# Substitutions in a nanobody against the toxin RelE

The starting design is a nanobody modelled against a largely helical face of RelE, a bacterial addiction module toxin.

Target sequence: MSRIVTFYKTIDGRCPIQYFLDSLPSKVTQKVTWILSLLEDLDVVPSSYFKKLVGTEEIWECRIQFGSNAYRIFCFFVDNSVIVLTHGFIKKSQKIPKYEIEKAEAYRRDFLERRKRHE

Starting nanobody: EVQLVESGGGLVQPGGSLRLSCAASGRDLDDDFQGWYRQAPGKGRELVAGILDEGGPDGYADSVKGRFTISRDNAKNTLYLQMNSLRPEDTAVYYCAFHEPDRVVKILRSKSYWGQGTLVTVSS

The predicted pose of the binder on its target:
């Protein structure tokens, strides 16, 4: 069963994940797009690339290692077949900042509330 | 037109080795991300290993680490999977795939090309 990857957009039309992707070196963007295609095409994606974020109910992380840098993209599922990307960041320490988790959760709430109003 | 042809599958005893090949035409390997995938009967398709233009081999499944090696030969436009110390749970149809990432447009429209698959059976 294939999935659809889509981007969260704020109510004013900004796209945090797109801004993040536009900031990346070309070769990193290529690896990100490859990992995202795995999410669309495979039933099982290696946990080194994709896993549920511990301590949250609904947030997942795409994990991208390239050279010495660790990149993260947070996302969530809708109806088990749609993956919505919220935003991305470079992991600068061993622990993910709480701010990034809270941001993903806020974006998820905004997405789901607006989706209900339109369907 | 992109075509991918896998070969090298077969029946092998546990502990044996096989080398899979994926010959590509219509596109150069060195511009794309490539991977080997497998699908066991009644299960979903999983990534076995990928290889990146820069960075080399990546994404080995935990169950194959230390036993399988992905490589490519850009001059022959061919992707390889060396499989050693084979186990019955490695029995599956193995597929190669090329992935065209969208470098400047939405990722949602990326194109993947798949081979027809080659069967590997590991049994006594």
């Amino acid at each position: 069963m294939s999935r659809i990857v889509t981007f969260y957009k704020t109510i004013d039309g900004r796209c945090p994940i797109q801004y993040f992707l536009d900031s990346l070196p070309s070769k990193v963007t290529q690896k990100v797009t490859w990992i995202l295609s795995l999410l669309e095409d495979l039933d099982v994606v290696p946990s080194s690339y994709f896993k549920k974020l511990v301590g949250t109910e609904e947030i997942w992380e795409c994990r991208i290692q390239f050279g010495s840098n660790a990149y993260r993209i947070f996302c969530f599922f809708v109806d088990n077949s749609v993956i919505v990307l919220t935003h991305g960041f470079i992991k600068k320490s061993q622990k993910i900042p709480k701010y990034e988790i809270e941001k993903a959760e806020a974006y998820r709430r905004d997405f789901l509330e607006r989706r209900k109003r339109h369907e | 037109e992109v075509q991918l042809v896998e070969s090298g599958g077969g029946l092998v005893q546990p502990g044996g080795s096989l080398r899979l090949s994926c010959a590509a035409s219509g596109r150069d390997l060195d511009d794309d991300f490539q991977g080997w995938y497998r699908q066991a009967p009644g299960k979903g398709r999983e990534l076995v290993a990928g290889i990146l233009d820069e960075g080399g081999p990546d994404g080995y499944a935990d169950s194959v680490k230390g036993r399988f090696t992905i490589s490519r030969d850009n001059a022959k436009n061919t992707l390889y999977l060396q499989m050693n110390s084979l186990r019955p749970e490695d029995t599956a149809v193995y597929y190669c795939a090329f992935h065209e990432p969208d470098r400047v447009v939405k990722i949602l429209r990326s194109k993947s090309y798949w081979g027809q698959g080659t069967l590997v059976t590991v049994s006594s």

Numbering runs sequentially along each chain and follows no antibody scheme. All structures and binding changes here are computed, not measured in the lab.

The binder surrounds target W34 with F33 from CDR1, L52 from CDR2, H99 from CDR3 and framework L47. Framework Y37 and R45 rest against target L42. In CDR2, D53 forms a salt bridge with target K27, while D58 pairs with target K31 and hydrogen bonds to target Y49.

## Step 1: F33T, L52W, D58M and I107M

The predicted verdict on this variant is an impaired binder. It cannot be placed reliably, so its contacts are unknown. Methionine cannot reproduce the salt bridge from D58 to target K31, but any of the four substitutions could contribute.

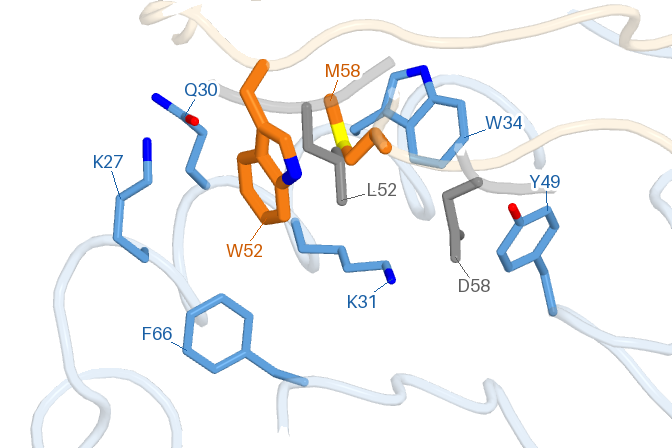
L52W and D58M, with old side chains gray, new ones orange, and target residues including K31, W34 and Y49 blue. Dashes in these pictures mark polar contacts in a single prediction; some don't hold up in repeat predictions, and the text doesn't count them.

## Step 2: D58I

The effect of D58I alone on predicted binding is strongly detrimental. No dependable pose emerges. Isoleucine offers neither a charge for target K31 nor a side-chain hydrogen bond for target Y49, which probably explains the loss.

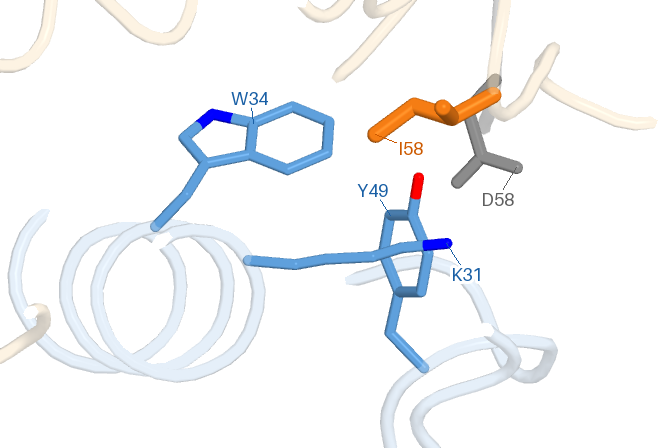
D58I laid onto the earlier pose, beside target K31, W34 and Y49.

## Step 3: L108Q

With L108Q in CDR3, the target is predicted to be engaged about as well as by the baseline. Leucine lies against target V5, whereas glutamine finds no lasting partner. That hydrophobic contact appears dispensable.

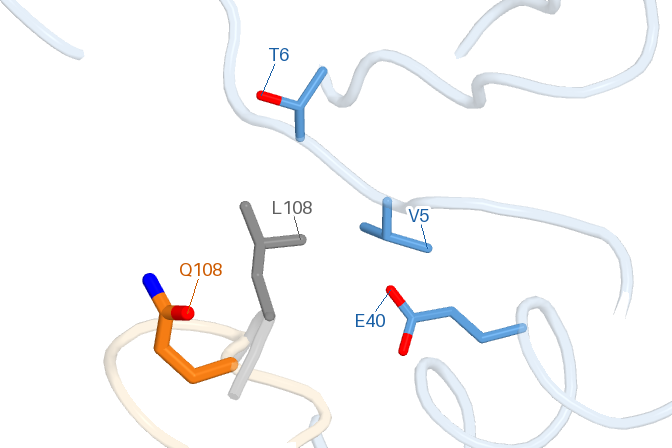
L108Q with target V5, T6 and E40.

## Step 4: L108I

The L108I variant is computed to be an equivalent binder. The side chain exchanges target V5 for L21 and T33, while binder P101 loses target Q30. The contacts rearrange without an evident gain.

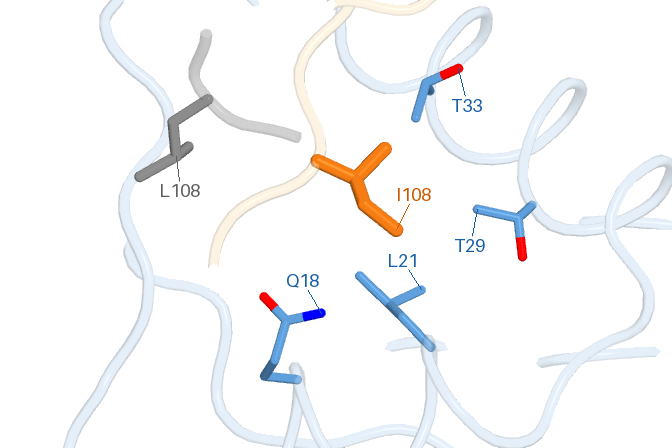
L108I near target L21 and T33, with the old binder laid onto the new pose.

## Step 5: H99F

The modelled effect of H99F on binding is neutral. Phenylalanine keeps histidine's contact with target W34 and also reaches T33 and S37, and the backbone of binder V105 hydrogen bonds to target Q18. More contacts need not make a better design.

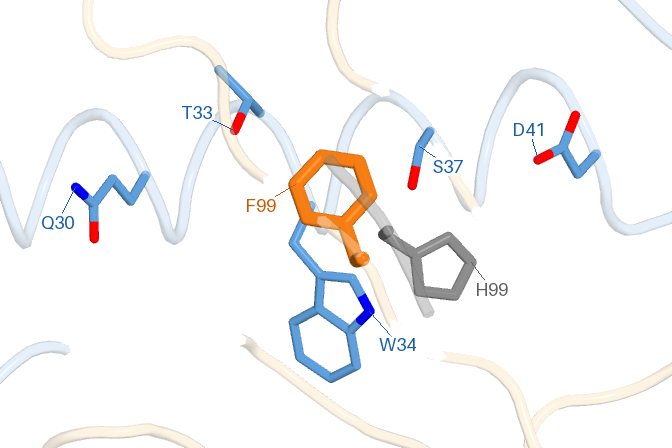
H99F with target T33, W34 and S37.

## Step 6: D58S

With D58S in place, predicted engagement is far worse than for the baseline, still the starting design. The pose is uncertain. Serine is polar but short and uncharged, so polarity alone seems insufficient beside target K31 and Y49.

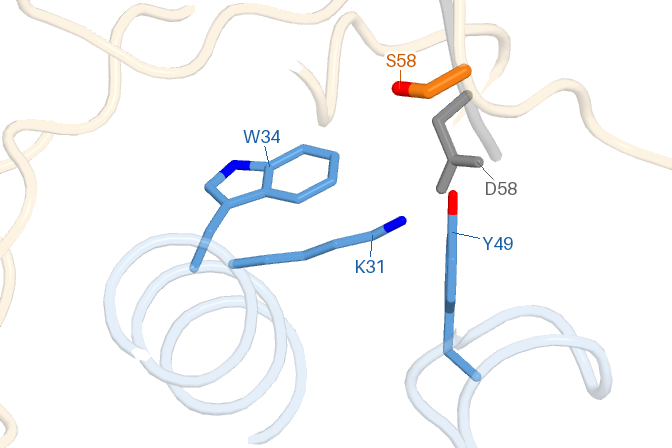
D58S with target K31, W34 and Y49.

## Step 7: F33P

For F33P, the prediction is an improved binder, and it becomes the baseline. Proline keeps phenylalanine's contacts with target Q30 and W34 but gives up K31. Binder E54 gains target F66, and binder P101 loses its packing against target T33. A compact nonpolar side chain may fit this helix more comfortably than an aromatic ring.

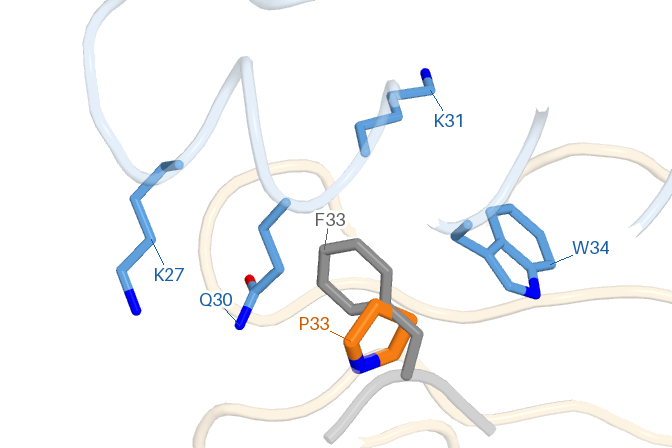
F33P with target Q30, K31 and W34.

## Step 8: P33D

The effect of P33D on computed binding is detrimental. Aspartate still meets target Q30 and W34, even adding a hydrogen bond to Q30, but binder Y37 loses its hydrogen bond to target W34. Placing a charge against the indole may cost more than the new bond returns.

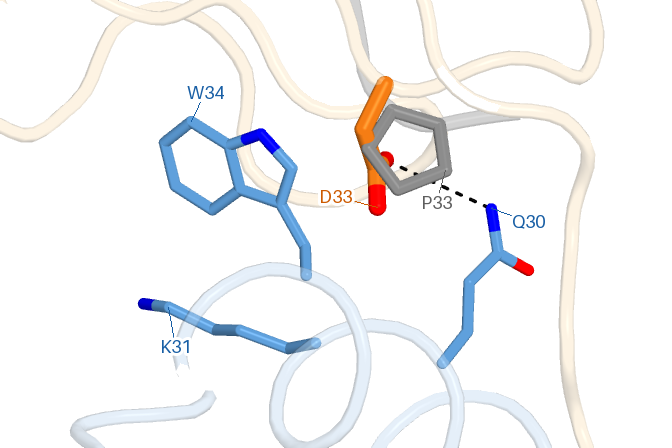
P33D with target Q30, K31 and W34.

## Step 9: D58N

With D58N, the modelled nanobody engages the target far worse than the baseline does. The pose shifts, the bonds to target K31 and Y49 disappear, and asparagine only grazes target S48 and Y49. Because asparagine nearly matches aspartate in shape, this points to the negative charge, which isoleucine and serine also lack.

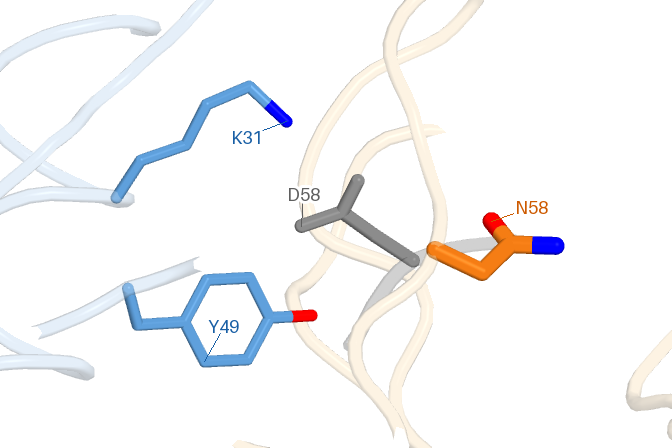
D58N with target K31 and Y49.

## Step 10: G50W

The G50W variant is predicted to be a severely impaired binder. This CDR2 glycine scarcely reaches target W34. Tryptophan presses against target W34 and Y49 and hydrogen bonds to the latter, but the bond from binder Y37 to target W34 is lost. The added bulk probably disturbs an already close fit.

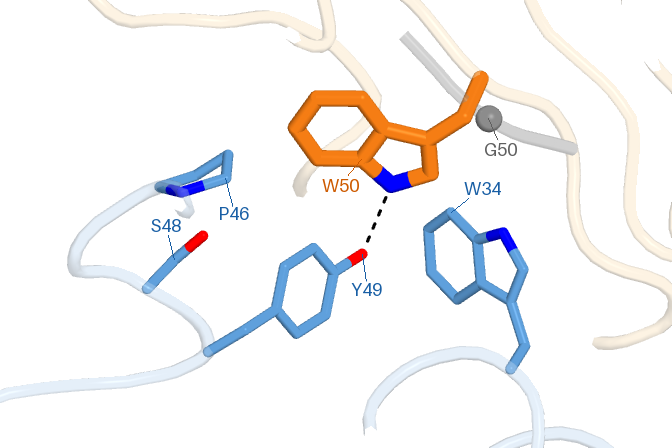
G50W with target W34, P46 and Y49.

## Step 11: S110Q

S110Q in CDR3 has a neutral effect on predicted binding. Serine only brushes target S37, whereas glutamine hydrogen bonds to it and leans on target T33. Other contacts rearrange, and losses such as the salt bridge from binder D53 to target K27 may offset the gain.

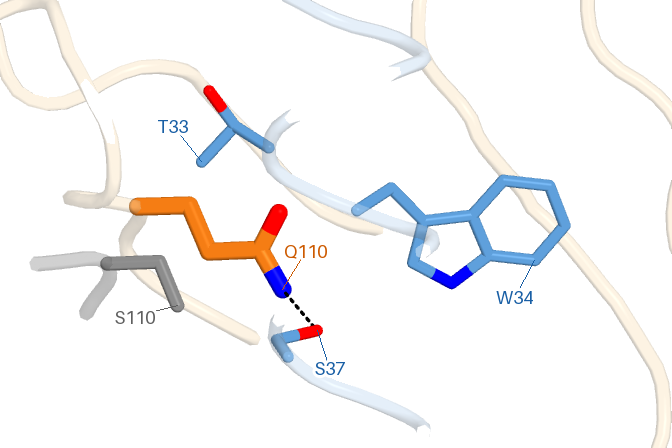
S110Q with target T33, W34 and S37.

## Step 12: G50Y

With G50Y in place, engagement is expected to be far worse than for the baseline. No trustworthy pose is available. Both aromatic replacements fare badly, suggesting that glycine leaves needed room beside target W34.

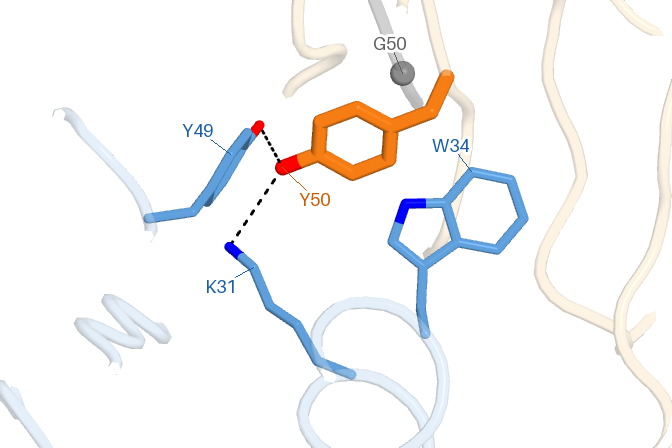
G50Y with target K31, W34 and Y49.

## Step 13: G59W

The computed verdict on G59W is a greatly impaired binder. The backbone of this CDR2 glycine hydrogen bonds to target Y49. Tryptophan may crowd that approach or distort the backbone, though the variant's placement is too uncertain to tell.

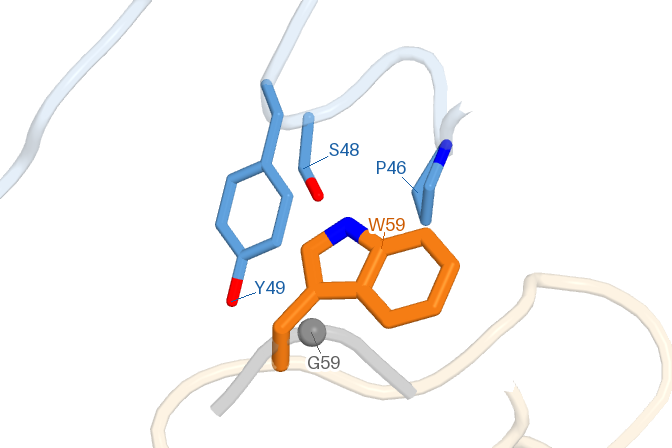
G59W laid onto the earlier pose, beside target P46, S48 and Y49.

## Step 14: E54R, D58I, P101N and K106S

Together these substitutions are detrimental to predicted binding. In a shifted pose, binder R54 makes a backbone hydrogen bond with target K27 in place of glutamate's contact with target F66. Binder I58 lies against target K31 and W34, with a backbone hydrogen bond to K31. In CDR3, N101 meets target T33 more fully than proline does, and S106 loses lysine's faint contact with target Q18.

The salt bridges to target K27 and K31 both vanish, a plausible cause, although no single substitution can be blamed.

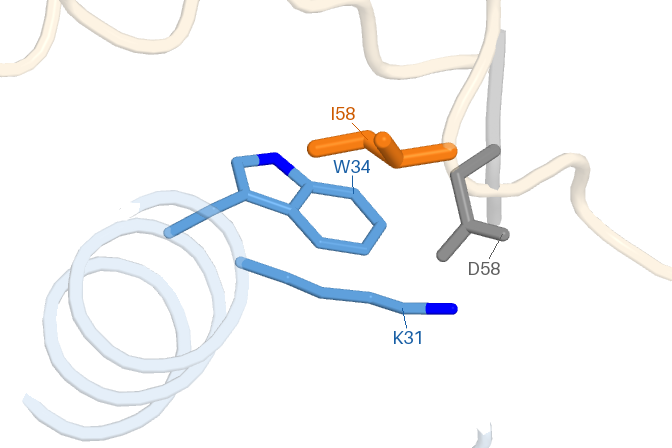
D58I near target K31 and W34, with the old binder laid onto the new pose.

## Step 15: D32W

With D32W in CDR1, the target is predicted to be engaged better than by the baseline, and the substitution is carried forward with F33P. Aspartate only skims target Q30, and tryptophan has no consistent target partner. Binder V105 gains target L21, while binder P33 loses target Q30. These contacts do not clearly explain the improvement.

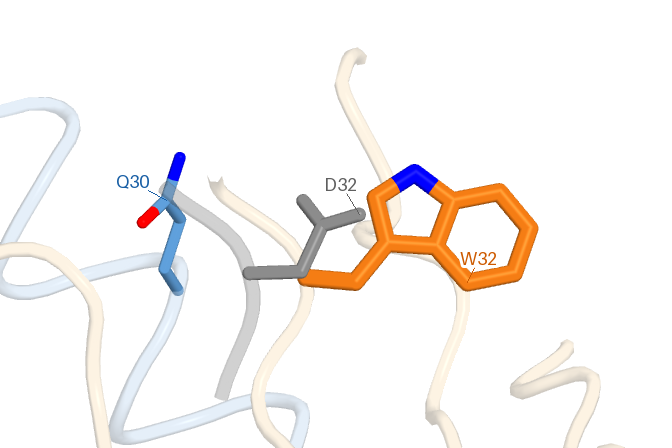
D32W with target Q30.

## Step 16: S110P

The S110P variant is modelled as a much poorer binder. Serine lightly touches target T33, S37 and E40, while proline settles against S37. The contacts do not account for the loss, though proline may constrain this particular CDR3 sequence unfavorably.

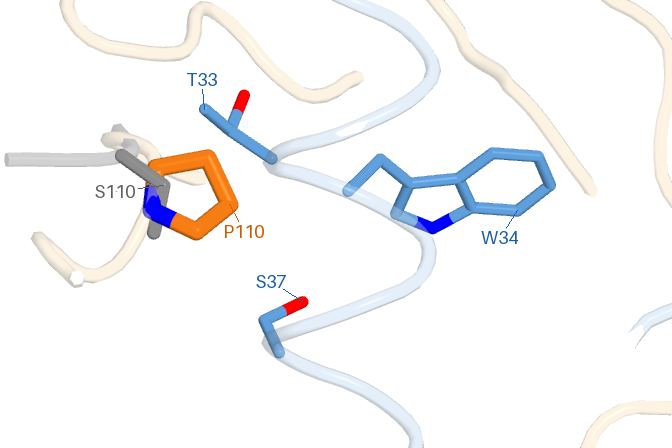
S110P near target T33, W34 and S37, with the old binder laid onto the new pose.

## Step 17: P33I, I107L, R109L and S110P

The combined effect on predicted binding is favorable, and all four enter the baseline. Binder I33 keeps target W34 and regains Q30. Binder L107 rests on target F7, which isoleucine hardly reaches. Binder L109 meets target L36 and E40, where arginine has no stable contact, and binder P110 lies against target T33. New backbone hydrogen bonds link binder D31 to target Q30 and binder R45 to target D43.

The leucines plausibly suit the nonpolar surface of target F7 and L36, but their contributions are not isolated. S110P, very damaging alone, is accommodated here, so its effect may depend on its neighbors.

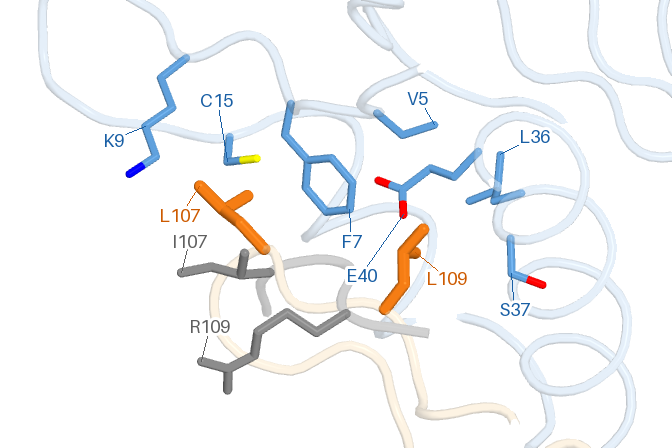
R109L and I107L with target residues including F7, L36 and E40.

## Step 18: E54W

With E54W in place, predicted engagement roughly matches the baseline, which is retained. Tryptophan keeps glutamate's contact with target F66 and adds K27 and Q30. This CDR2 position appears to tolerate bulk without profiting from it.

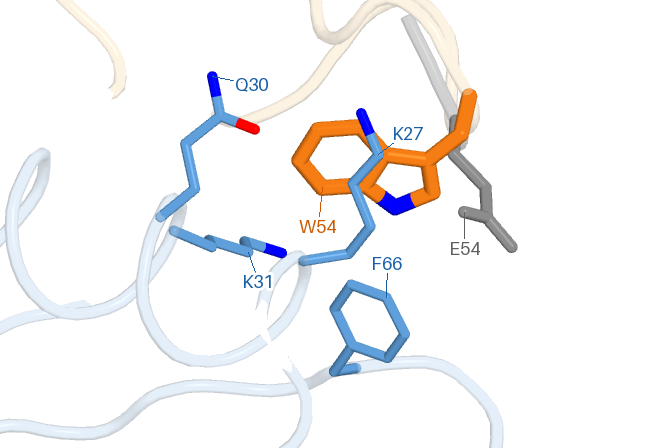
E54W with target K27, Q30 and F66.

## The final design and what RelE asks of a binder

The best design comes from step 17 and is predicted to bind far better than the start. Relative to that sequence, it carries D32W, F33I, I107L, R109L and S110P.

Final nanobody: EVQLVESGGGLVQPGGSLRLSCAASGRDLDDWIQGWYRQAPGKGRELVAGILDEGGPDGYADSVKGRFTISRDNAKNTLYLQMNSLRPEDTAVYYCAFHEPDRVVKLLLPKSYWGQGTLVTVSS

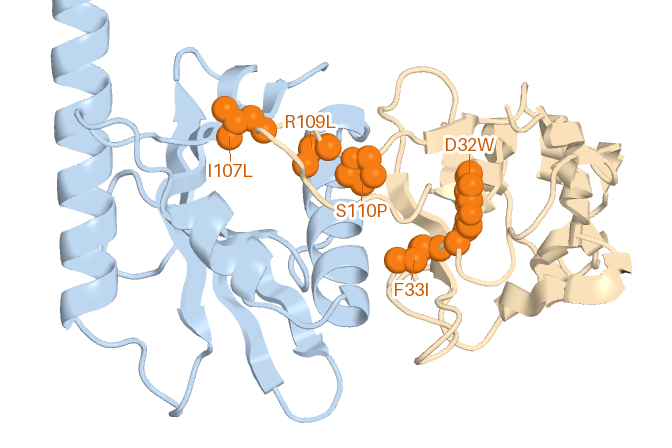
The final complex, with the target pale blue, the binder pale orange and side chains that differ from the start as orange spheres.

The predictions favor aspartate at binder position 58, paired with target K31 and hydrogen bonded to target Y49, and glycine at nearby positions 50 and 59. Binder D53 adds a salt bridge to target K27. Target W34 sits among the binder's I33, Y37, L47 and H99, while binder R45 holds the target loop from L42 to V44. Positions 37, 45, 47 and 53 are never varied, so their roles rest on modelled contacts alone.

The favored designs have a modest nonpolar side chain at binder position 33 and, for unclear reasons, tryptophan at 32. The CDR3 residues L107, L109 and P110 are favored as a set with I33, and cover target F7, L36, E40 and T33. Binder positions 54, 99 and 108 accept the single substitutions tried without gain.

The predictions argue against removing the charge at 58, adding an acid at 33, putting large aromatics at 50 or 59, and introducing proline at 110 alone.